The target was an N-acetyltransferase domain-containing protein from Pseudoalteromonas, possibly represented by just one of its domains, and the starting design was a 65-residue minibinder.

Target sequence: MRFTTPRLVLKSITHKDALALYSVLNDPLVAQYNDYGESLSHEQIKDLIQWDLEQGYLGLGCRMAITNAQGLLLGTVGLYDFDADKQSVNIGFELASAHWRHGYMSEAVQCILANIGQLLNISSDISVFAHLDENNERSAKLLLKLGFSKQSDNLYRKLLTA

Starting design: MSASERRARQKRLAHYRRKLAFYERVLAKVLRGRFEPPDGAGLSPEELVELILEAIRRIEAAMRE

Modelled complex:
């Protein structure tokens, strides 16, 4: 699945993206707040991609590569653990630190939220949750600007209405 | 192991524990006939169970590291 924004192309991640994803997730500024540990092996990256692909097969989520017009992978944004009974899904995102402060992540997250019905094959309301390290002020500010509300030190939520 | 390394390991284990709990709930729905994957997935109930069990096994292996 593929979406285009003014500056970005968002497309489903594949195993061909493993080296680029390795670089993004092991960027020290990105890694300080992630749930994967600061240092991810290539095998752990392969396993992570496989989990994302399987979430897609099951209709439970997707990981989208964020690329520029030249095809450079800048980061990822994705949905995971969609729960139809709870009408909820989680969002996760990361961007290589060299590409921060250009509004790219805001542009990418808005694209995912705008297309969530197509991405999850739903037409109903949905709660989107973001789990953040409590010290991740940059991502928290982004989520608040995008209309998420803080639920606890580590949790943000936005209700999307159909 | 440093304090920083212990914190990172605990965060990673918490992440995988949440993933494991989620996949166990999905498995339970499949076994009760209450899970419907998207059209075009083409997986039988048996294939769904095996796919989910494989994901669970990978999560458990990652937690042992």
């Amino acid at each position: 699945m593929r979406f285009t924004t003014p500056r970005l192309v968002l497309k489903s991640i594949t195993h061909k993206d493993a080296l680029a994803l390795y670089s993004v997730l092991n960027d020290p500024l990105v890694a300080q707040y992630n749930d994967y540990g600061e240092s991810l092996s290539h095998e752990q990256i392969k396993d992570l991609i496989q989990w994302d692909l399987e979430q897609g097969y099951l209709g439970l989520g997707c990981r989208m590569a964020i690329t520029n017009a030249q095809g450079l992978l800048l980061g990822t944004v994705g949905l995971y653990d969609f729960d139809a009974d709870k009408q909820s899904v989680n969002i996760g995102f990361e961007l290589a630190s060299a590409h921060w402060r250009h509004g790219y992540m805001s542009e990418a997250v808005q694209c995912i939220l705008a297309n969530i019905g197509q991405l999850l094959n739903i037409s109903s309301d949905i709660s989107v949750f973001a789990h953040l390290d409590e010290n991740n002020e940059r991502s928290a500010k982004l989520l608040l600007k995008l209309g998420f509300s803080k639920q606890s030190d580590n949790l943000y939520r936005k209700l999307l209405t159909a | 192991m440093s304090a920083s390394e212990r914190r990172a390991r605990q965060k990673r284990l918490a992440h995988y524990r949440r993933k494991l709990a989620f996949y166990e709930r999905v498995l339970a729905k499949v076994l009760r006939g209450r899970f419907e994957p998207p059209d075009g997935a083409g997986l039988s109930p048996e294939e769904l169970v095996e796919l989910i069990l494989e994901a669970i096994r990978r999560i458990e292996a990652a937690m042992r590291e």

Every structure here was predicted and every binding outcome inferred from those predictions, with nothing measured.

The binder met the target through two helices and the loop between them. Early in helix 1, K11 reached target N34 and D133, while R12 and H15 lay against the target's D35–Y36 stretch. Further along, F22 rested on target L60, D81 and F82, and K19 and K29 paired with nearby aspartates. Loop residues F35 and P38 covered the target's L58–L60 segment, and helix 2 leaned on target W51, E54 and L58. A script chose the replacements, making each variant from the current lead, which at first was the starting design.

## Variant 1: F35I

In the binder's loop, F35 lay against target L58 and L60. Predicted affinity fell when it was replaced by isoleucine. I35 held no steady contact, and binder F22 lost touch with target F82. Although also hydrophobic, the shorter, branched side chain probably could not span the leucines as the ring had.

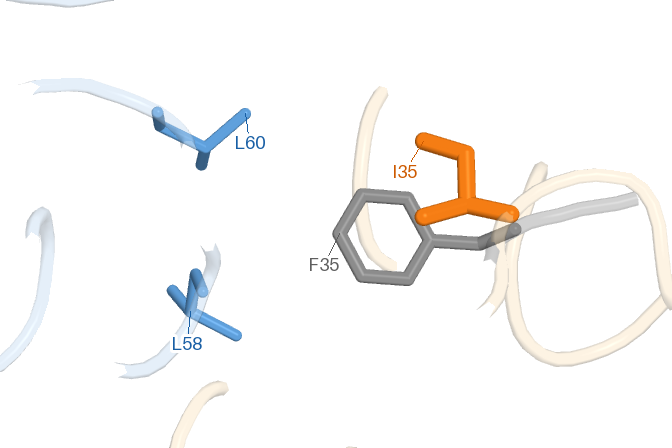
F35I beside target L58 and L60, with the old side chain in gray, the new one in orange and the target's residues in blue. Only one of the repeated predictions is pictured each time, with dashes for its possible hydrogen bonds; the text goes by what most predictions agree on, which may be fewer bonds.

## Variant 2: L51T

Binder L51, on helix 2, rested on target L58. With threonine there, predicted binding was essentially unchanged, and the starting design remained the lead. T51 still reached L58, suggesting that a smaller, partly polar side chain was enough for this contact.

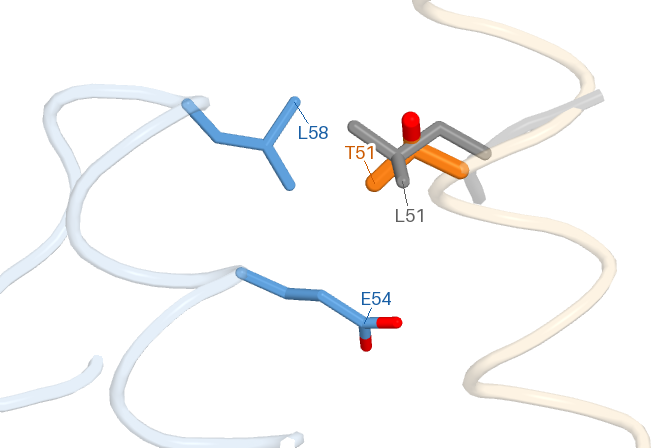
L51T with target E54 and L58.

## Variant 3: R12G

R12 of binder helix 1 lay against target Y36. The glycine variant scored about level with the lead in the predictions and was not kept. G12 only grazed target D35, Y36 and G37, while binder A8 came to rest on G37. The arginine apparently contributed little, or the new contact made up for its removal.

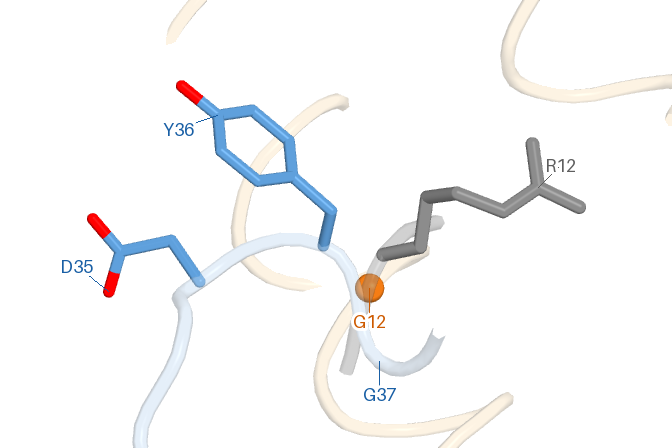
R12G with target D35, Y36 and G37.

## Variant 4: A62L

Binder A62, near the end of helix 2, had no steady contact with the target. Leucine brought a large predicted gain, and this variant became the current lead.

L62 made no steady contact either. The differences appeared on helix 1, where R18 now lay against target H131 and hydrogen-bonded to it, and R25 met target K86. The larger side chain may have adjusted how the binder's helices sat together, but the contacts did not reveal how the effect arose.

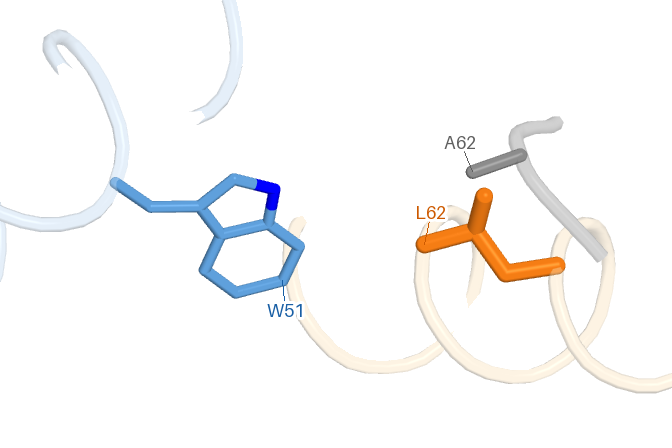
A62L with target W51.

## Variant 5: I52Q

On binder helix 2, I52 only brushed target L58. The glutamine variant was predicted to bind far more weakly. Q52 had no steady target contact, and the whole pose shifted: binder H15 moved from target D35 to W51, and R18 left H131. New hydrogen bonds from binder K11 and R12 to the target backbone did not compensate. The isoleucine had probably supported the binder's own hydrophobic packing, a role for which a polar amide is poorly suited.

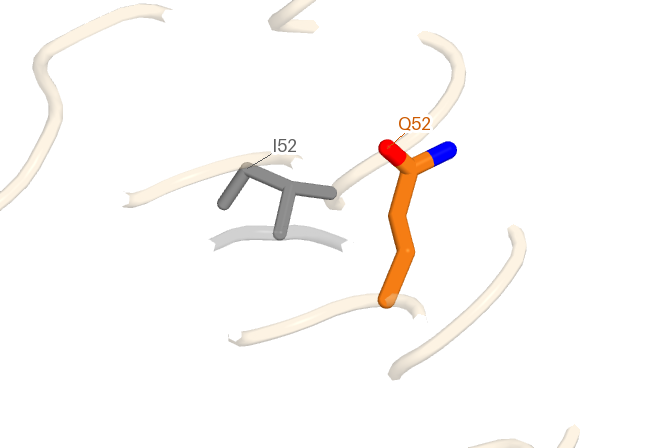
I52Q, with the old binder laid onto the new pose and no target residue near enough to be drawn.

## Variant 6: R25S/L48W

Binder R25, on helix 1, formed a salt bridge with target D83 and lay against the like-charged K86, while L48, on helix 2, skimmed target L58. Together the replacements caused a large predicted loss. S25 made no steady contact and W48 settled on L58. Elsewhere, binder R18 lost target H131 and binder Y23 no longer lay against target W51. The missing salt bridge, the bulk of tryptophan or both could have been responsible.

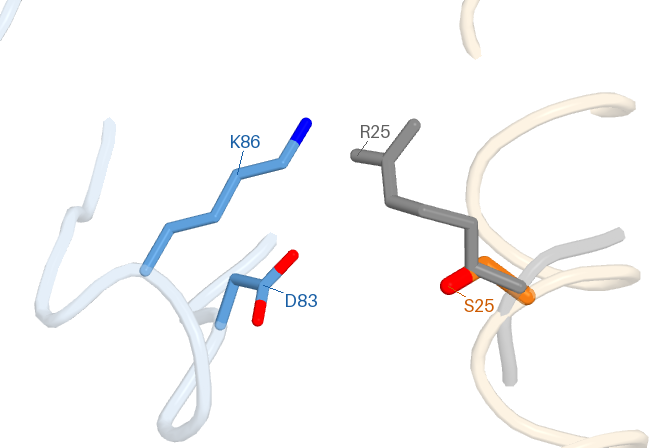
R25S with target D83 and K86.

## Variant 7: F22E

F22, midway along binder helix 1, nestled among target L60, D81, F82 and D83. Predicted binding was reduced with glutamate in its place. E22 touched only D81, bringing like charges together, and both the binder's K19 salt bridge to D81 and its R18 contact with H131 disappeared. This spot, partly hydrophobic and edged by aspartates, seemed to suit an uncharged ring better than another acid.

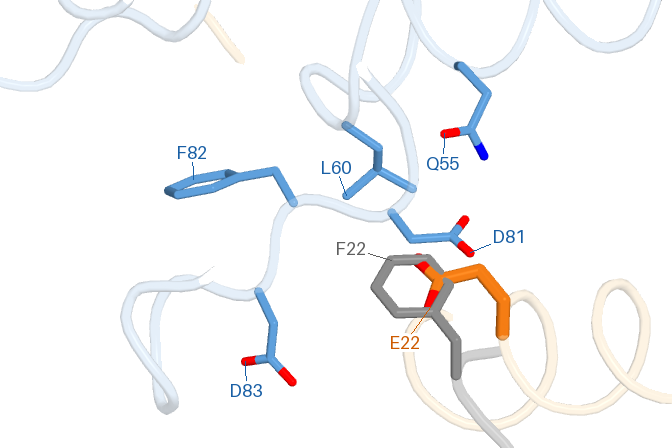
F22E with target Q55, L60, D81, F82 and D83.

## Variant 8: K29R

Binder K29, late in helix 1, formed salt bridges with target D83 and D85. Arginine left predicted affinity about where it had been, and the lead stood. R29 kept the bridge to D85 but not the one to D83, so the exact pairing appeared to matter little.

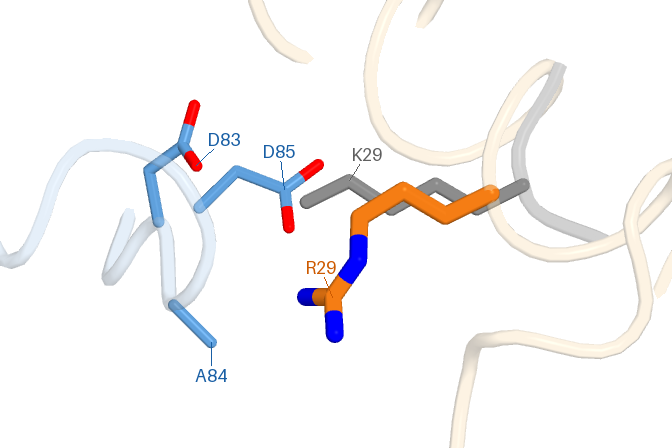
K29R with target D83, A84 and D85.

## Variant 9: K19S/F35Y

K19 of binder helix 1 was paired with target D81, and loop residue F35 covered target L58 and L60. The double variant scored far below the lead in the predictions. S19 scarcely reached D81. Y35 stayed on L60 but traded its packing against L58 for a hydrogen bond to that residue's backbone. A hydroxyl may have been a poor fit for this nonpolar patch, although the variant did not separate that from the lost salt bridge.

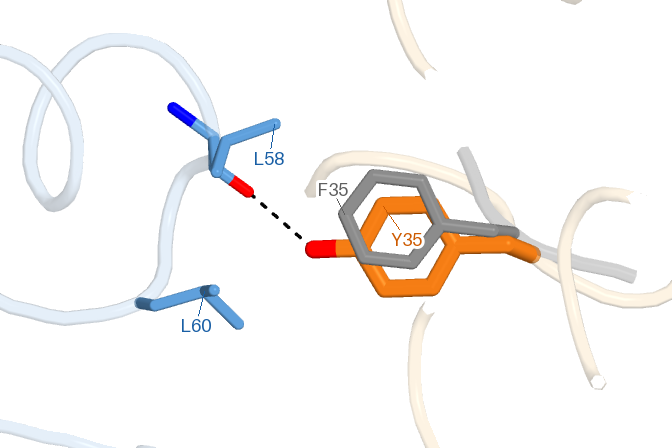
F35Y with target L58 and L60.

## Variant 10: A8K/K11R

Early in binder helix 1, A8 had no steady contact and K11 formed a salt bridge with target D133. Predicted affinity rose, and the variant became the current lead, carrying both replacements forward with A62L.

K8 lay against target Q32 and E38 and formed a salt bridge with the latter. R11 kept the D133 bridge, rested on Y33 and hydrogen-bonded to the backbone of Q32, Y33 and N34. Binder Y23 also gained a hydrogen bond to target W51. Arginine's broad guanidinium group can donate hydrogen bonds in several directions, which plausibly suited this run of backbone carbonyls, but this variant alone could not assign the gain to either replacement.

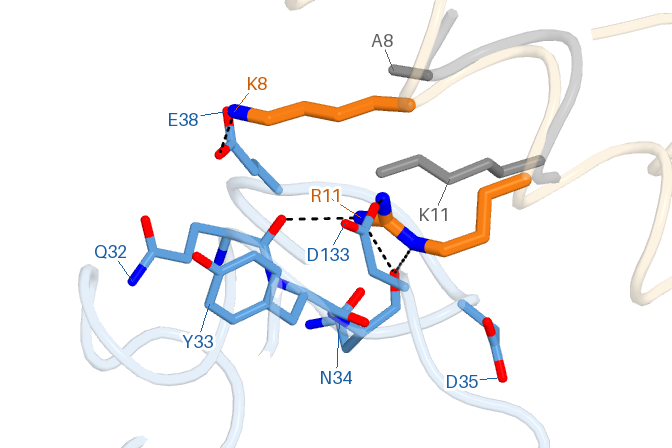
A8K/K11R with target Q32, Y33, N34, D35, E38 and D133.

## Variant 11: K19S/K29N

In the current lead, binder K19 lay on target W51 and paired with D81, while K29 paired with target D83 and D85. Replacing both lysines made no appreciable difference to predicted binding, and the variant was not adopted. S19 was only in glancing contact with W51 and D81, and N29 hydrogen-bonded to D85. These salt bridges thus seemed dispensable, perhaps because water competes well for exposed charges. The result also pointed toward F35Y as the likelier cause of the loss in variant 9, though that variant had a different parent.

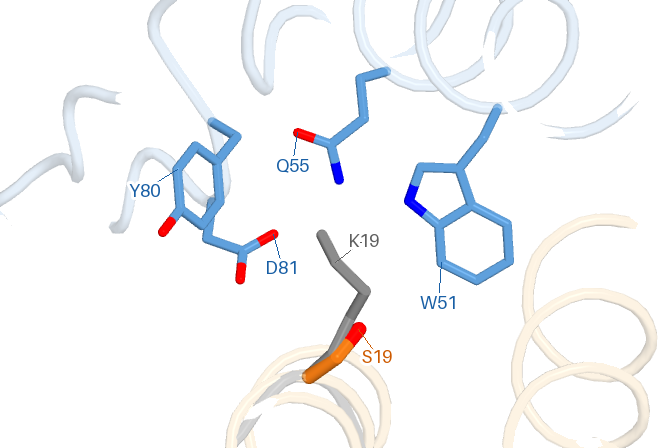
K19S with target W51, Q55, Y80 and D81.

## Variant 12: R18K

R18 of binder helix 1 lay against target H131 and hydrogen-bonded to it. With lysine, predicted affinity fell sharply. K18 hardly reached H131, and binder F22 and R25 lost their packing against target D83 and K86, respectively. Since the charge was preserved, the position probably depended on arginine's reach and its flat, hydrogen-bonding end group.

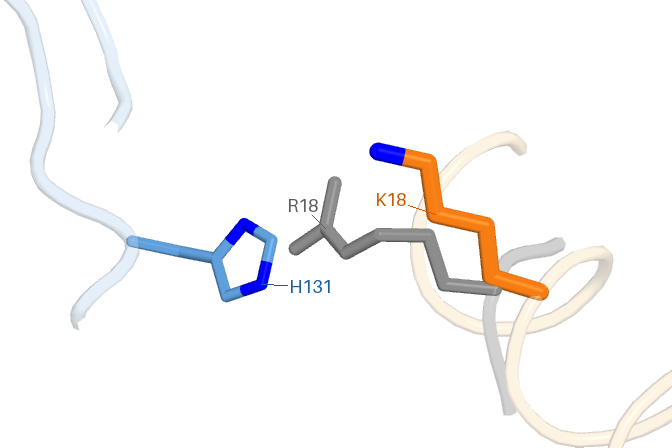
R18K with target H131.

## Variant 13: A55K

Binder A55, on helix 2, made only marginal contact with target W51. Predicted binding was effectively unchanged by lysine, and the lead was retained. K55 lay along W51 and formed a salt bridge with target E54. However, binder K19 and Y23 each lost an interaction with W51, and R11 lost its hydrogen bond to target Y33, so gains and losses may have cancelled.

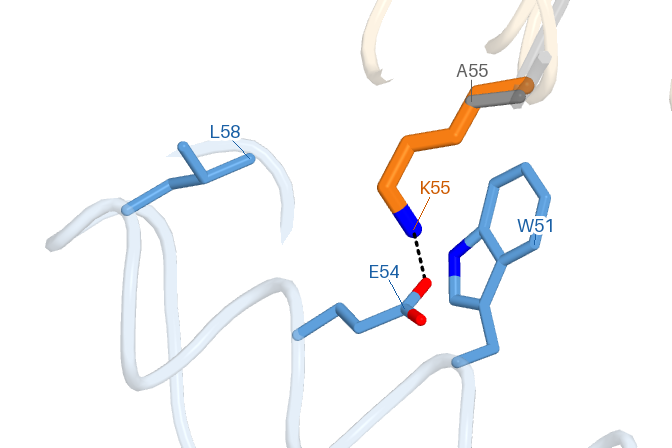
A55K with target W51, E54 and L58.

## Variant 14: R7K/F35A

R7, early in binder helix 1, grazed target D133 and N135, and F35 sat on target L58 and L60. This pair of replacements produced a large predicted loss. K7 found a salt bridge with target E134, but A35 had no steady contact. Binder F22 also lost target D83, and Y23 its hydrogen bond to W51. Removal of the ring was the likelier cause, given the other variants at position 35, although R7K was never tried alone.

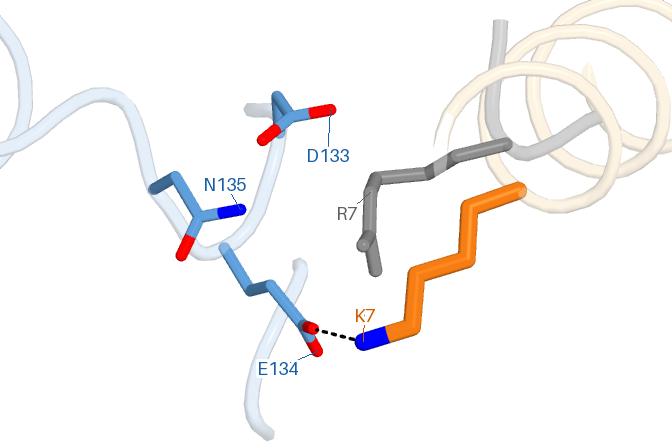
R7K with target D133, E134 and N135.

## Variant 15: K19I/A55G

Binder K19 touched target W51 and paired with D81, while A55 lay at the fringe of W51. The variant was predicted to bind about as tightly as the lead and was not carried forward. I19 rested on target W51 and Y80, and G55 just skirted E54. Binder R12 and H15 gained packing contacts, while R18 lost its hydrogen bond to H131. Nonpolar contact may have offset the lost polar interactions, and position 19 again did not appear to need a charge.

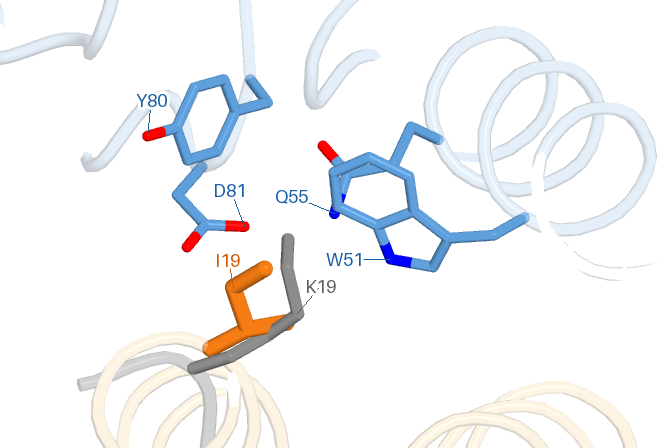
K19I with target W51, Q55, Y80 and D81.

## Variant 16: K19S/F22N

On binder helix 1, K19 contacted target W51 and D81, and F22 filled the space by target L60, D81, F82 and D83. Predicted binding was greatly reduced. S19 hydrogen-bonded to D81, while N22 touched D81 and hydrogen-bonded to the F82 backbone but no longer reached L60. Binder R11 also lost part of its hold on target Q32 and Y33. Because K19S had been tolerated in variant 11, the loss of the ring was the more probable cause, in keeping with F22E.

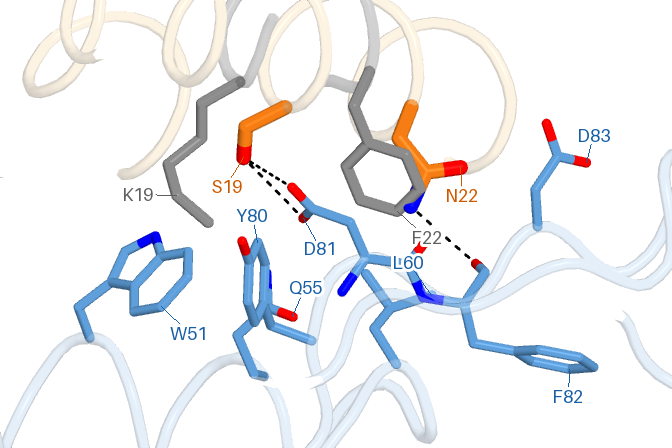
K19S/F22N with target W51, Q55, L60, Y80, D81, F82 and D83.

## Variant 17: R12E/R58A

Binder R12 lightly touched target D35, Y36 and G37, while R58, on helix 2, lay across target W51 and paired with E54. The predictions scored this variant far below the lead. E12 remained at the margin of D35 and G37, A58 scarcely met W51, and binder K8 lost its salt bridge to target E38. Since glycine had been tolerated at position 12, the loss of that arginine was an unlikely explanation. An acid placed near target D35 and E38, the missing R58 contacts or both were more plausible.

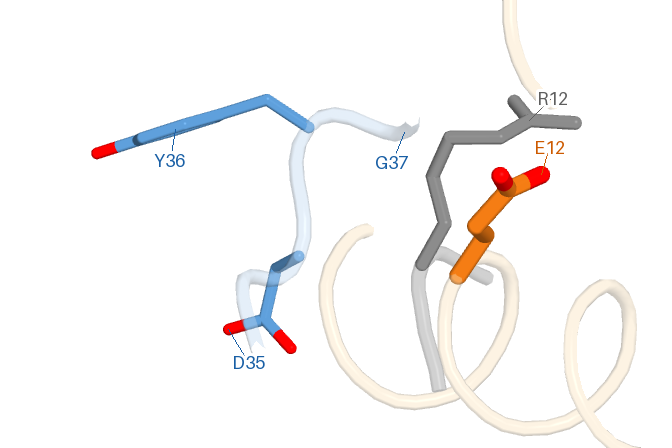
R12E with target D35, Y36 and G37.

## Variant 18: K19V/Y23W

Binder K19 contacted target W51 and D81, and Y23, a helical turn away, lay on W51 and hydrogen-bonded to it and to Q55. Predicted affinity fell steeply. V19 had no steady contact, and W23 rested on target Q55 and L58 without the tyrosine's hydrogen bonds. Binder R18 also came away from H131. The tolerance of position 19 in variants 11 and 15 suggested that the bulkier tryptophan was mainly responsible, though valine was not tested separately.

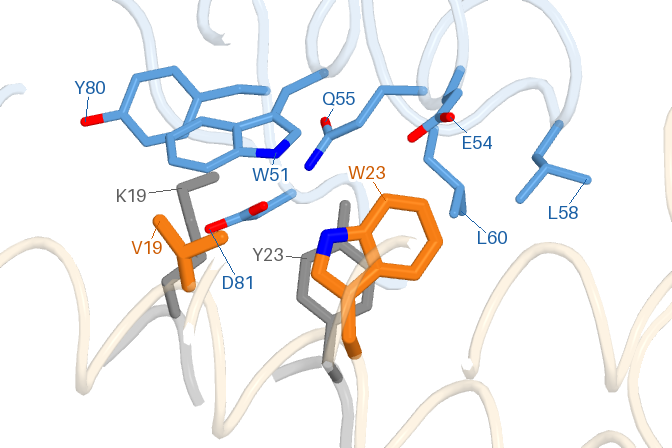
K19V/Y23W with target W51, E54, Q55, L58, L60, Y80 and D81.

## Variant 19: K8G

Binder K8 lay against target Q32 and E38 and formed a salt bridge with E38. Glycine gave neither a clear predicted gain nor a loss, so K8 was kept. G8 made no steady contact, while binder R12 settled against target D35 and Y36. Unless those contacts masked a cost, the lysine added little, which made K11R the likelier source of the gain in variant 10.

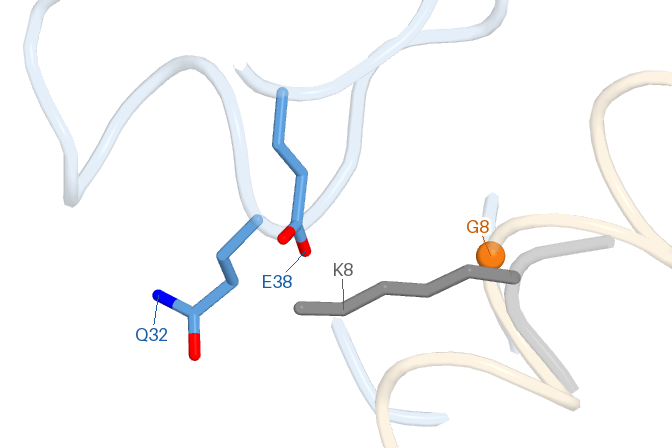
K8G with target Q32 and E38.

## The final design and the target's preferences

The best design was variant 10, which differed from the start by A8K/K11R/A62L. It was predicted to bind far more tightly than the starting design, with a confidently modelled interface.

Final design: MSASERRKRQRRLAHYRRKLAFYERVLAKVLRGRFEPPDGAGLSPEELVELILEAIRRIEALMRE

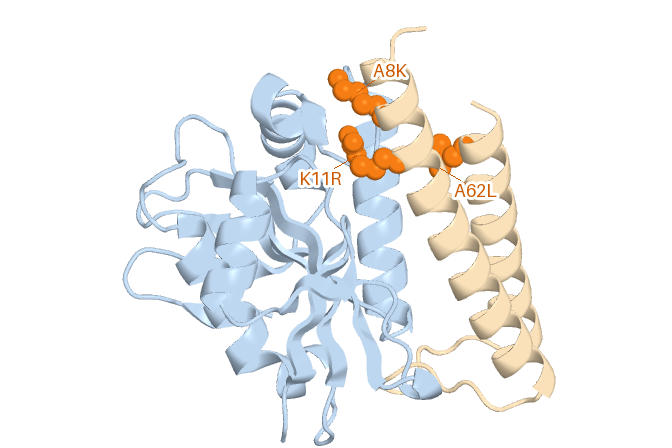
The whole final complex, with the target in pale blue, the binder in pale orange and the side chains that differ from the start as orange spheres.

The predictions favored an interface carried by phenylalanines and arginines. Binder F22 suited the hollow by target L60, D81 and F82, and F35 suited the nonpolar surface of L58 and L60. Arginine was clearly preferred to lysine at binder position 18, facing target H131, and probably also at position 11, where it joined D133 to the Q32–N34 backbone. Leucine at position 62 and isoleucine at position 52 were favored despite little or no target contact, presumably for their support of the binder itself. Y23 at target W51 and Q55, R25 at D83, and R58 at W51 and E54 also appeared worth keeping, though each was changed only alongside another replacement.

Binder positions 8, 12, 19, 29, 51 and 55 tolerated the loss or gain of side-chain contacts in at least one variant, and salt bridges at 8, 19, 29 and 55 made little net predicted difference. The predictions argued against polar or acidic residues at position 22, a smaller side chain at 35, glutamine at 52 and lysine at 18. With less certainty, they also disfavored tyrosine at 35, tryptophan at 23 or 48, and an acid at 12 facing the target's already acidic loop.